Tuning a nanobody against an ASCH domain-containing protein

This site posed a problem of mixed charge. On the target, an ASCH domain-containing protein from an unclassified Luteimonas, acidic and basic side chains lay close together among aromatic and aliphatic ones, mostly on loops. A binder had to pair with some charges without crowding others, while making up for the water it displaced.

Target sequence: MIPTLEFDNPIFHPGRNTTIRRGDRWHPVPQVRLRLRDGSLSPPTALETALKKFSDLSQSDIAFEHDPKCRSLAGLLREMQRIYPGFDPGEDITVCHFNV

Starting nanobody (VHH): QVKLQQSGGGLVQPGGSLRLSCAASESIFVVNDLGWYRQAPGNQRELVATIDSKGRTNYADSVKGRFTISRDNAKNTVYLQMNNLEPGDTAVYYCNLGRDVSGSPERHYWGQGTQVTVSS

Computed backbone of the complex, before any changes:
Amino acid sequence: MIPTLEFDNPIFHPGRNTTIRRGDRWHPVPQVRLRLRDGSLSPPTALETALKKFSDLSQSDIAFEHDPKCRSLAGLLREMQRIYPGFDPGEDITVCHFNV
Amino acid sequence: QVKLQQSGGGLVQPGGSLRLSCAASESIFVVNDLGWYRQAPGNQRELVATIDSKGRTNYADSVKGRFTISRDNAKNTVYLQMNNLEPGDTAVYYCNLGRDVSGSPERHYWGQGTQVTVSS
């Protein structure tokens, strides 16, 4: 069964996109369907995942973040802490890449 | 929209067993956290058991060794096996599914509730 990857704001740029997810839930997941803005599901889409600590992220890991606010490490941390009260940069996160 | 349909409750004597089931309308495979909660009259809803996307389980102290949570992702179903039931286990039992959405807190979906009554 192919899981659905969902976004509060499902706006993607052409080509490679990245989303950062708390914990290990999405690693490893080889394919997803994207929930699109109109509520429909994409065809099966390959997902590249890497599990690492937030504090180990590099700029290259997030260069293609689908959300412009999250294309800097400081911006991403701010968003993670907004979404997850008490989020600690020492926590595990999953870097997810997909192509649109 | 995820919908959760519960079954399996009823009336049982102390020391008896029941198995609760909760079927999801969408896949509940490797990416969802699942749980069972219960609520007795006059009380707040309390955690009974959880099973995460990796199969890691957690149990309330009051049910450890008697209850077992399990999941069958092929059937989109989570189970609670309840053994050696006691009158204190009498409650409405609710299943819960946690869903990850980027940009917002984890969303939770609840089943309709299943009455379990343990009475001699």
């Amino acid at each position: 069964m192919i899981p659905t990857l969902e976004f509060d704001n499902p706006i993607f740029h052409p080509g490679r996109n990245t989303t950062i997810r708390r914990g290990d839930r999405w690693h490893p997941v080889p394919q997803v369907r994207l929930r699109l803005r109109d509520g429909s599901l994409s065809p099966p889409t390959a997902l590249e995942t890497a599990l690492k600590k937030f504090s180990d992220l590099s700029q290259s890991d997030i260069a293609f973040e689908h959300d412009p606010k999250c294309r800097s490490l400081a911006g991403l941390l701010r968003e993670m802490q907004r979404i997850y009260p008490g989020f600690d940069p020492g926590e595990d996160i999953t870097v997810c890449h997909f192509n649109v | 929209q995820v919908k959760l349909q519960q079954s399996g409750g009823g009336l049982v004597q102390p020391g008896g067993s029941l198995r609760l089931s909760c079927a999801a309308s969408e896949s509940i495979f490797v990416v969802n956290d699942l749980g069972w909660y219960r609520q007795a009259p006059g009380n707040q809803r309390e955690l009974v058991a959880t099973i995460d996307s990796k199969g890691r389980t957690n149990y309330a102290d009051s049910v450890k060794g008697r209850f077992t949570i399990s999941r069958d992702n092929a059937k989109n179903t989570v189970y609670l096996q309840m053994n050696n039931l006691e009158p204190g286990d009498t409650a409405v039992y609710y299943c819960n599914l946690g869903r990850d959405v980027s940009g917002s807190p984890e969303r939770h979906y609840w089943g309709q509730g299943t009455q379990v009554t343990v009475s001699s």

Numbering runs sequentially along each chain, rather than following an antibody scheme. All structures and binding effects here were computed, and none was tested experimentally.

In the starting model, the binder's CDR3 ran along target E6, F7 and D8, with binder S102 making backbone hydrogen bonds to E6 and D8. Binder D33, D100 and E106 formed salt bridges with target R25, and D100 also reached R21. From CDR2, K54 and R56 engaged target D24. Each step was compared with the best design up to that point, which I call the template.

1. G103P versus the template, in predicted binding: advantage to the template. Binder G103, in CDR3, had only grazed target D8, R82 and I83. Proline packed against D8 and I83, and binder R107 gained a salt bridge to D8, but binder S102 lost its packing on target F7 and binder V31 lost its packing on R25. Proline restricts the backbone, so it may have bent the loop away from a more useful shape.

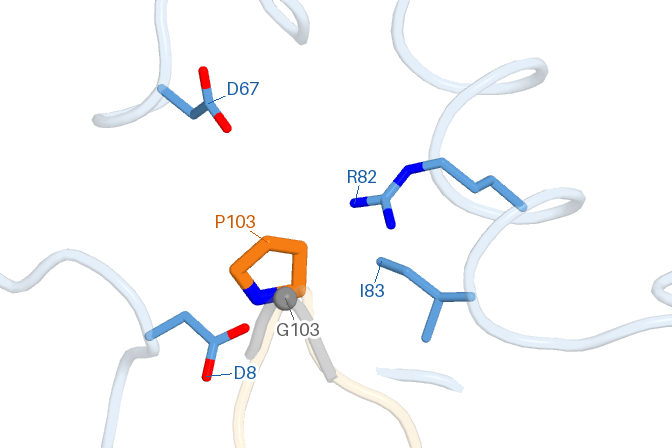
G103P near target D8, R82 and I83, with the old side chain in gray, the new one in orange and target residues in blue. The close-ups each come from a single predicted structure, whose polar contacts are dashed; only those that persist from model to model count as bonds in the text.

2. Next to the template, the S104E variant was predicted to bind about equally well. This CDR3 serine had brushed target D8 and I83, while glutamate rested against D8. An acid gains no charge partner from another acid, so the closer contact probably had little to offer. The serine stayed.

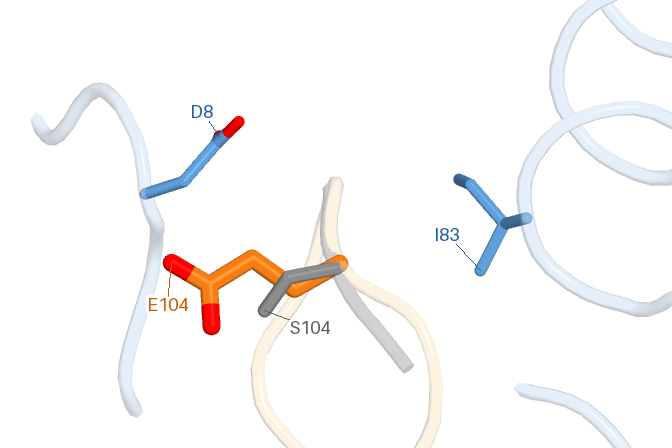
S104E beside target D8 and I83.

3. V101L gave a loss in predicted affinity. Binder V101 had lain across target E6, F7 and D8, whereas leucine kept only E6. New contacts elsewhere, including a salt bridge from binder E26 to target R35, did not make up the difference. Valine's compact, beta-branched shape seemed to fit this stretch better than a longer hydrophobe, and it was retained.

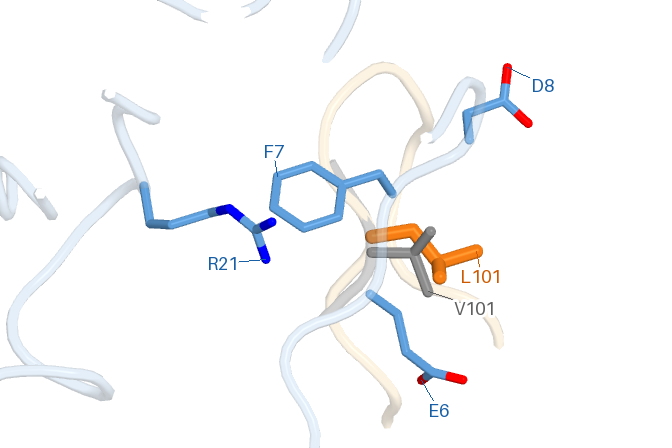
V101L with target E6, F7, D8 and R21.

4. D100L/S102L/G103L was predicted to leave the binder far less able to bind, and the model could not place the new residues reliably. Binder D100 had bridged target R21 and R25 and hydrogen-bonded to W26, none of which a leucine side chain can do. That was a plausible cause, but the S102 backbone pairing and the flexible G103 were also at stake, so no single mutation could be blamed.

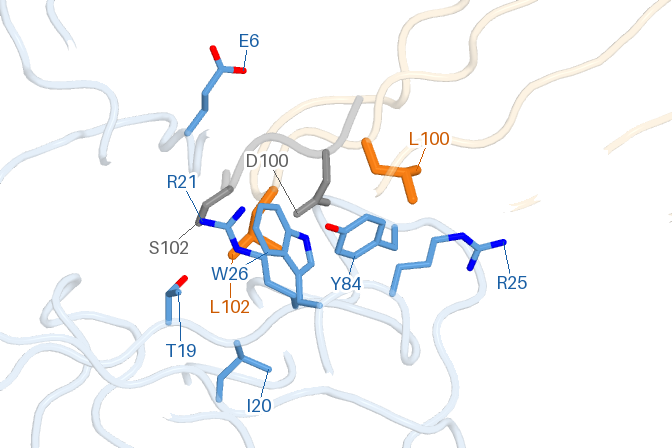
S102L and D100L among target E6, T19, R21, R25 and W26.

5. Predicted affinity following F29D turned out much higher. Binder F29, in CDR1, had made no consistent contact with the target. Aspartate packed on target P3, and binder S104 settled against D8. Those modest additions hardly explained so large a gain, though replacing an unused aromatic ring may have helped CDR1 sit near the target's N-terminus. F29D became the template.

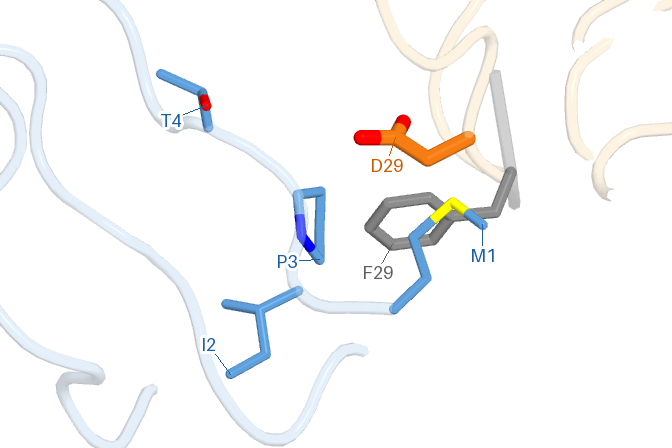
F29D next to target M1, I2, P3 and T4.

6. S102H against the new template: a large predicted advantage to the template. Histidine preserved serine's backbone bonds to target E6 and D8 and its packing on F7, and it added packing on H66 and a hydrogen bond to D67. However, binder V31 came off target P3, which binder V30 now touched, and binder D100 stopped packing on R25. Making room for the ring may have shifted the surrounding interface.

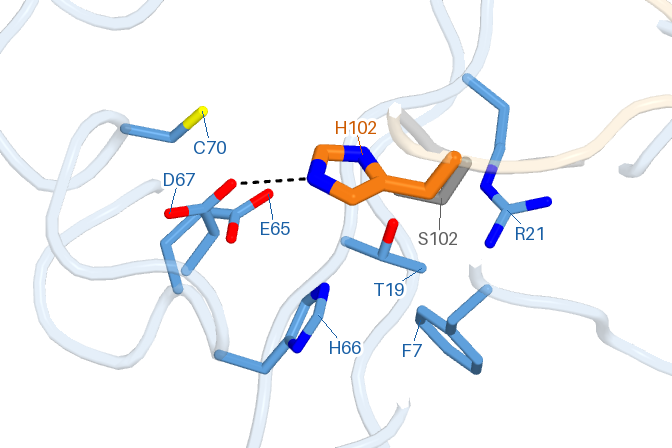
S102H among target F7, T19, R21, H66 and D67.

7. Compared with the template, G103R was predicted to bind worse. In this template, binder G103 made a backbone hydrogen bond to target R82. Arginine gave that up for a salt bridge to D67 and packing on I83. Together with the proline result, this suggested that glycine's small size or backbone freedom was worth more than added side-chain contacts.

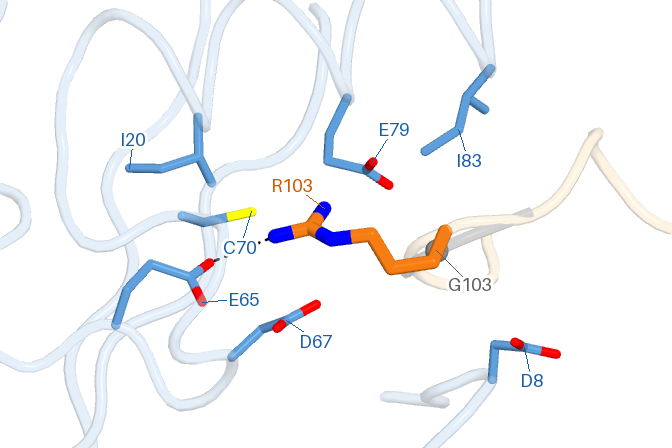
G103R with target D8, E65, D67 and I83.

8. S102T brought a large loss in predicted affinity. Threonine kept the backbone pairing with target E6 and D8 and the packing on F7, and even added hydrogen bonds to T19 and R21. The contacts therefore did not explain the result. One possibility was that a methyl branch so near the backbone strained a tight fit.

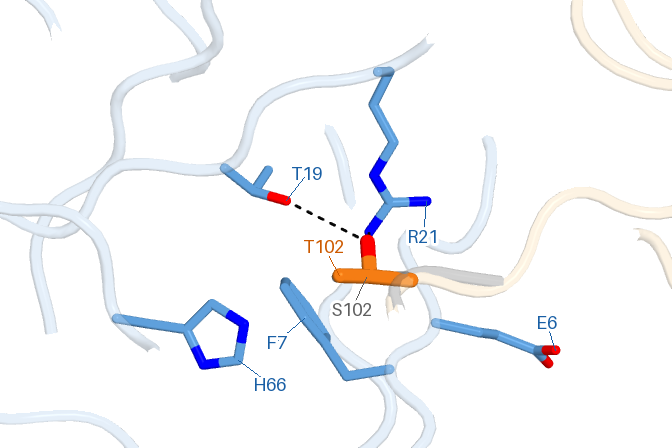
S102T with target E6, F7, T19, R21 and H66.

9. R99Q/S102D/S104T was expected to leave the binder about as able to bind as before. In CDR3, binder R99 had formed a salt bridge with target E6 while sitting near the like-charged R35. Glutamine shed both interactions and simply packed on E6. Binder D102 kept the backbone pairing and hydrogen-bonded to target T19 and H66, but approached the acidic E65, while T104 lay on D8 as serine had. Gains and costs may have cancelled, and the template stood.

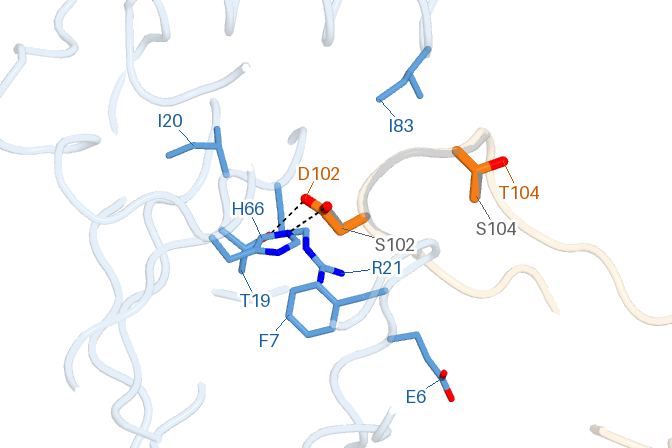
S102D and S104T near target E6, F7, T19, H66 and I83.

10. Predicted affinity after N32D came out essentially unchanged. Binder N32, in CDR1, had no stable target contact, and aspartate only skimmed target R25. Meanwhile, binder R99 went from a salt bridge with target E6 to simple packing. The new charge suited a nearby arginine but formed no salt bridge in this model, and the template kept its asparagine.

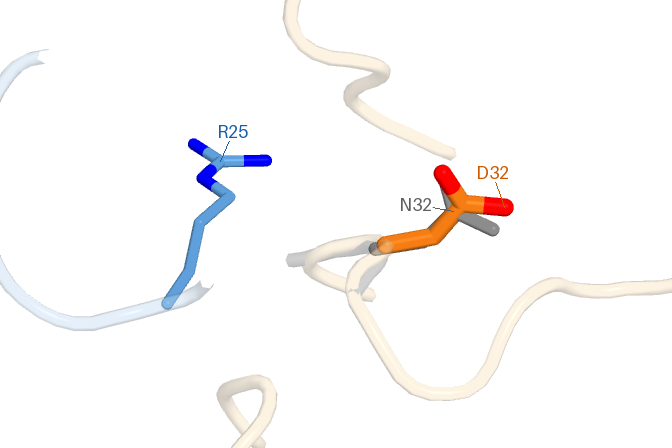
N32D beside target R25.

11. D29L/R99K/S104G versus the template: the predicted advantage went to the template. Binder L29 still packed on target P3, K99 reproduced both the salt bridge to E6 and the unfavorable proximity to R35, and G104 largely let go of D8. Losing the acid at 29 or loosening CDR3 could each have hurt, but this step could not separate the three mutations.

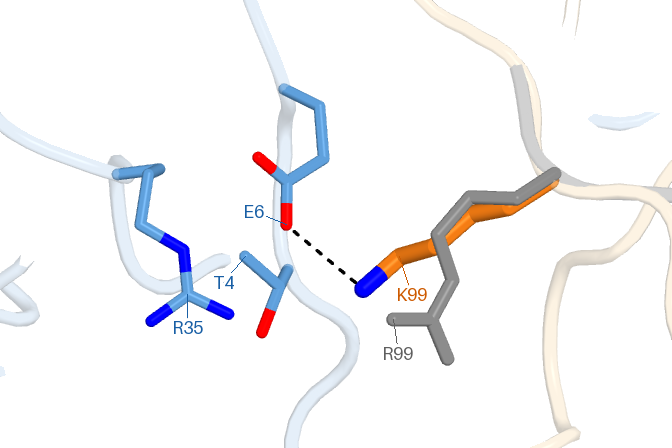
R99K with target T4, E6 and R35.

12. Next to the template, S53D/S104L/E106D was predicted to bind far worse, with no trustworthy placement for the mutated residues. Previously, binder S53 in CDR2 had grazed target R25, S104 had packed on D8, and E106 had formed a salt bridge with R25. A shorter acid at 106 might have fallen short of the arginine, or the other mutations might have crowded the site, but the cause remained unresolved.

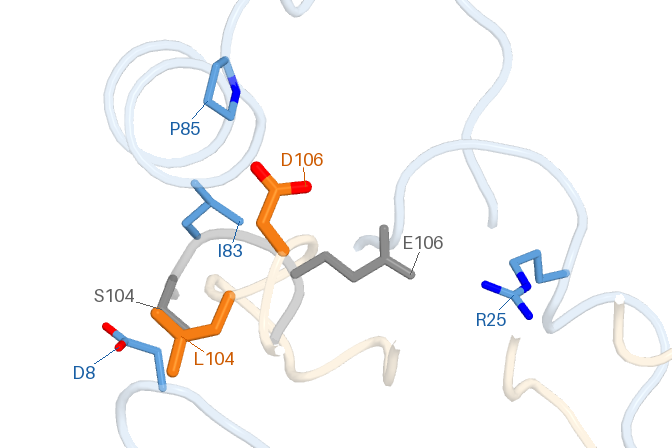
S104L and E106D near target D8, R25, I83 and P85.

13. S102D on its own gave parity in predicted affinity. Aspartate retained the backbone bonds to target E6 and D8 and the packing on F7, while adding packing on H66 and hydrogen bonds to T19 and H66. Repulsion from target E65 may have offset these. Unlike histidine or threonine, this short polar residue with no beta branch was tolerated, though it did not displace the template.

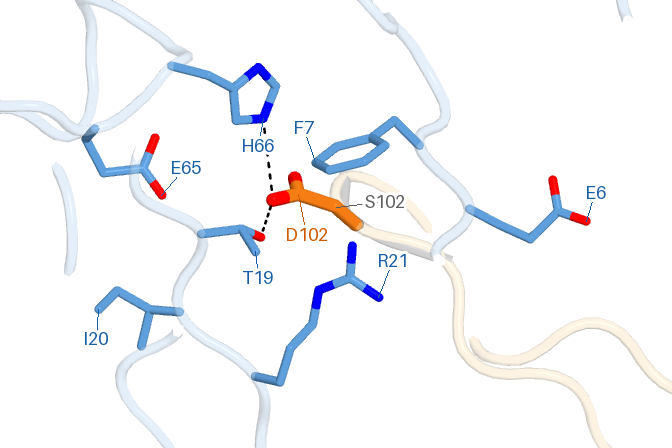
S102D among target E6, F7, T19, E65 and H66.

14. V30A was predicted to leave the binder much less able to bind. Binder V30, in CDR1, had no lasting target contact in this template, and the alanine variant could not be positioned with confidence. No lost contact accounted for the drop. Valine may have been supporting the loop's shape, and it stayed in place.

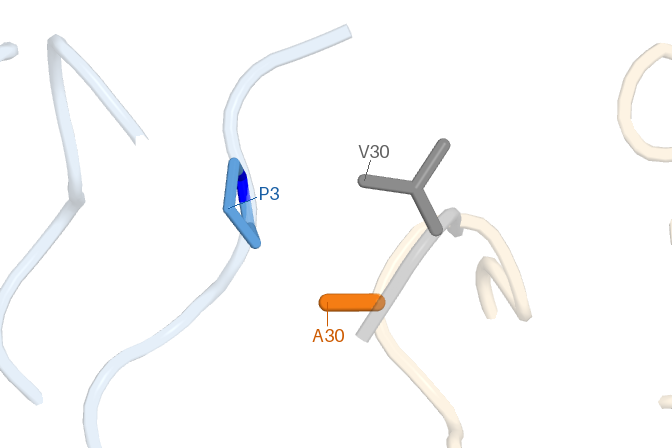
V30A, laid onto the earlier design's pose, near target P3.

15. Predicted affinity following S102M turned out lower. Methionine kept the backbone pairing and the contact with target F7, and extended its packing to R21 and I83. As with histidine, binder D100 gained a hydrogen bond to target Y84 but stopped packing on R25. A long side chain at 102 appeared to disturb its neighbors more than its own packing repaid.

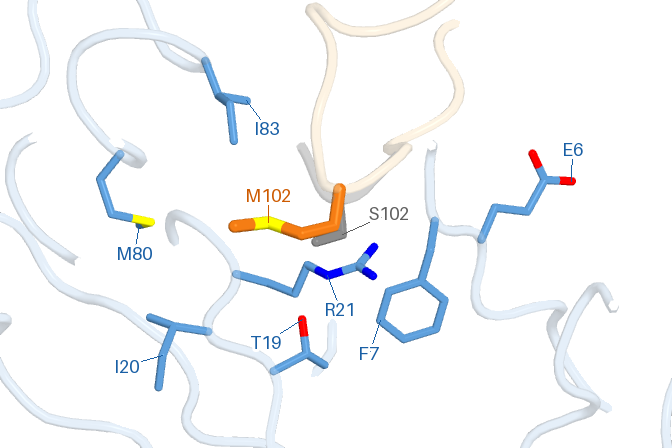
S102M with target F7, T19, R21, M80 and I83.

16. N32D/R99Q/S102D versus the template: predicted advantage to the variant. Binder D32 now packed on target R25 and formed a salt bridge with it, despite the nearby D24. Binder Q99 packed on target E6, and D102 again hydrogen-bonded to T19 and H66. With the positive charge at 99 gone, binder E26 paired with target R35, though it also neared E6. CDR1 rearranged as well: V30 took over target P3 from binder D29 and V31, and V31 lost its backbone bond to R25. N32D and S102D had each been neutral alone and R99Q was never isolated, so the credit belonged to the combination, which became the template.

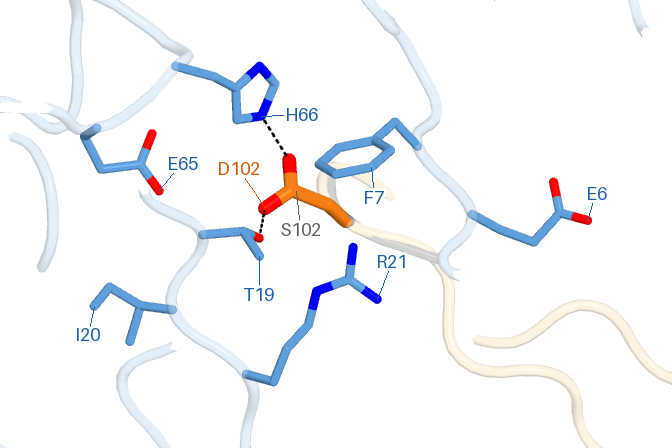
S102D with target E6, F7, T19, R21, E65 and H66.

17. Next to this template, V30A was predicted to bind better. Binder V30 had been packing on target P3 and W26, while alanine packed on R25 and W26. The same mutation had been strongly unfavorable in step 14, when position 30 lay outside the interface. With CDR1 rearranged, the smaller side chain may have let the loop settle closer to R25. It was carried forward.

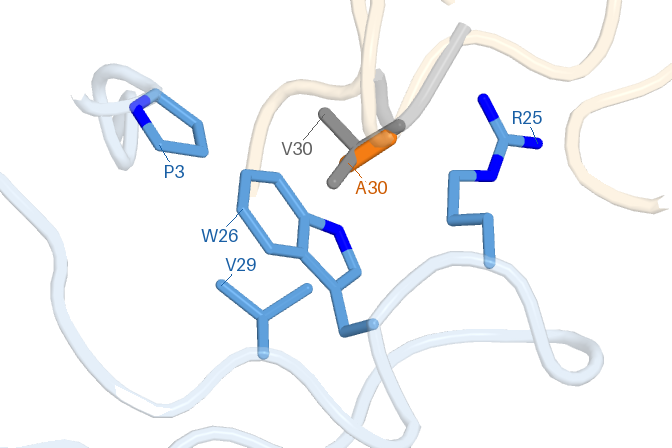
V30A among target P3, R25, W26 and V29.

The best design overall carried F29D/V30A/N32D/R99Q/S102D. It was predicted to bind far better than the start, with a confidently modeled interface.

Final nanobody: QVKLQQSGGGLVQPGGSLRLSCAASESIDAVDDLGWYRQAPGNQRELVATIDSKGRTNYADSVKGRFTISRDNAKNTVYLQMNNLEPGDTAVYYCNLGQDVDGSPERHYWGQGTQVTVSS

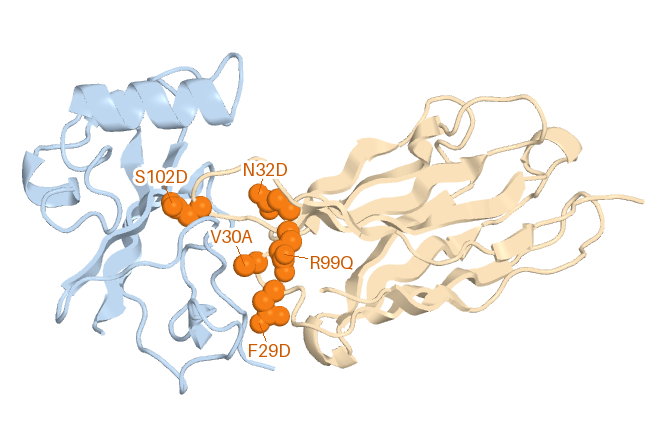
The final complex, with the target in pale blue, the binder in pale orange and side chains that differ from the start as orange spheres.

For this target, the predictions favored a closely fitted CDR3 running along target E6, F7 and D8. That meant valine at binder 101, a short polar residue at 102 to accompany the backbone pairing, and glycine at 103 against target R82. Serine and aspartate both served at 102, whereas bulk or a beta branch there, leucine at 101, and proline or arginine at 103 were all disfavored, even when they added contacts.

Around target R21, R25 and W26, the favored design placed acids at binder 32, 100 and 106, with basic K54 and R56 facing target D24. Neutral Q99 sat near target E6 and R35, leaving binder R107 and E26 to pair with them respectively. Several of these residues were never varied alone, so their roles were inferred from the models. In CDR1, the predictions preferred aspartate to phenylalanine at 29, although it ended up without a steady target contact, and alanine at 30 only once N32D/R99Q/S102D was present. Overall, they favored compact side chains and well-placed charges, and argued against filling this polar site with larger hydrophobes.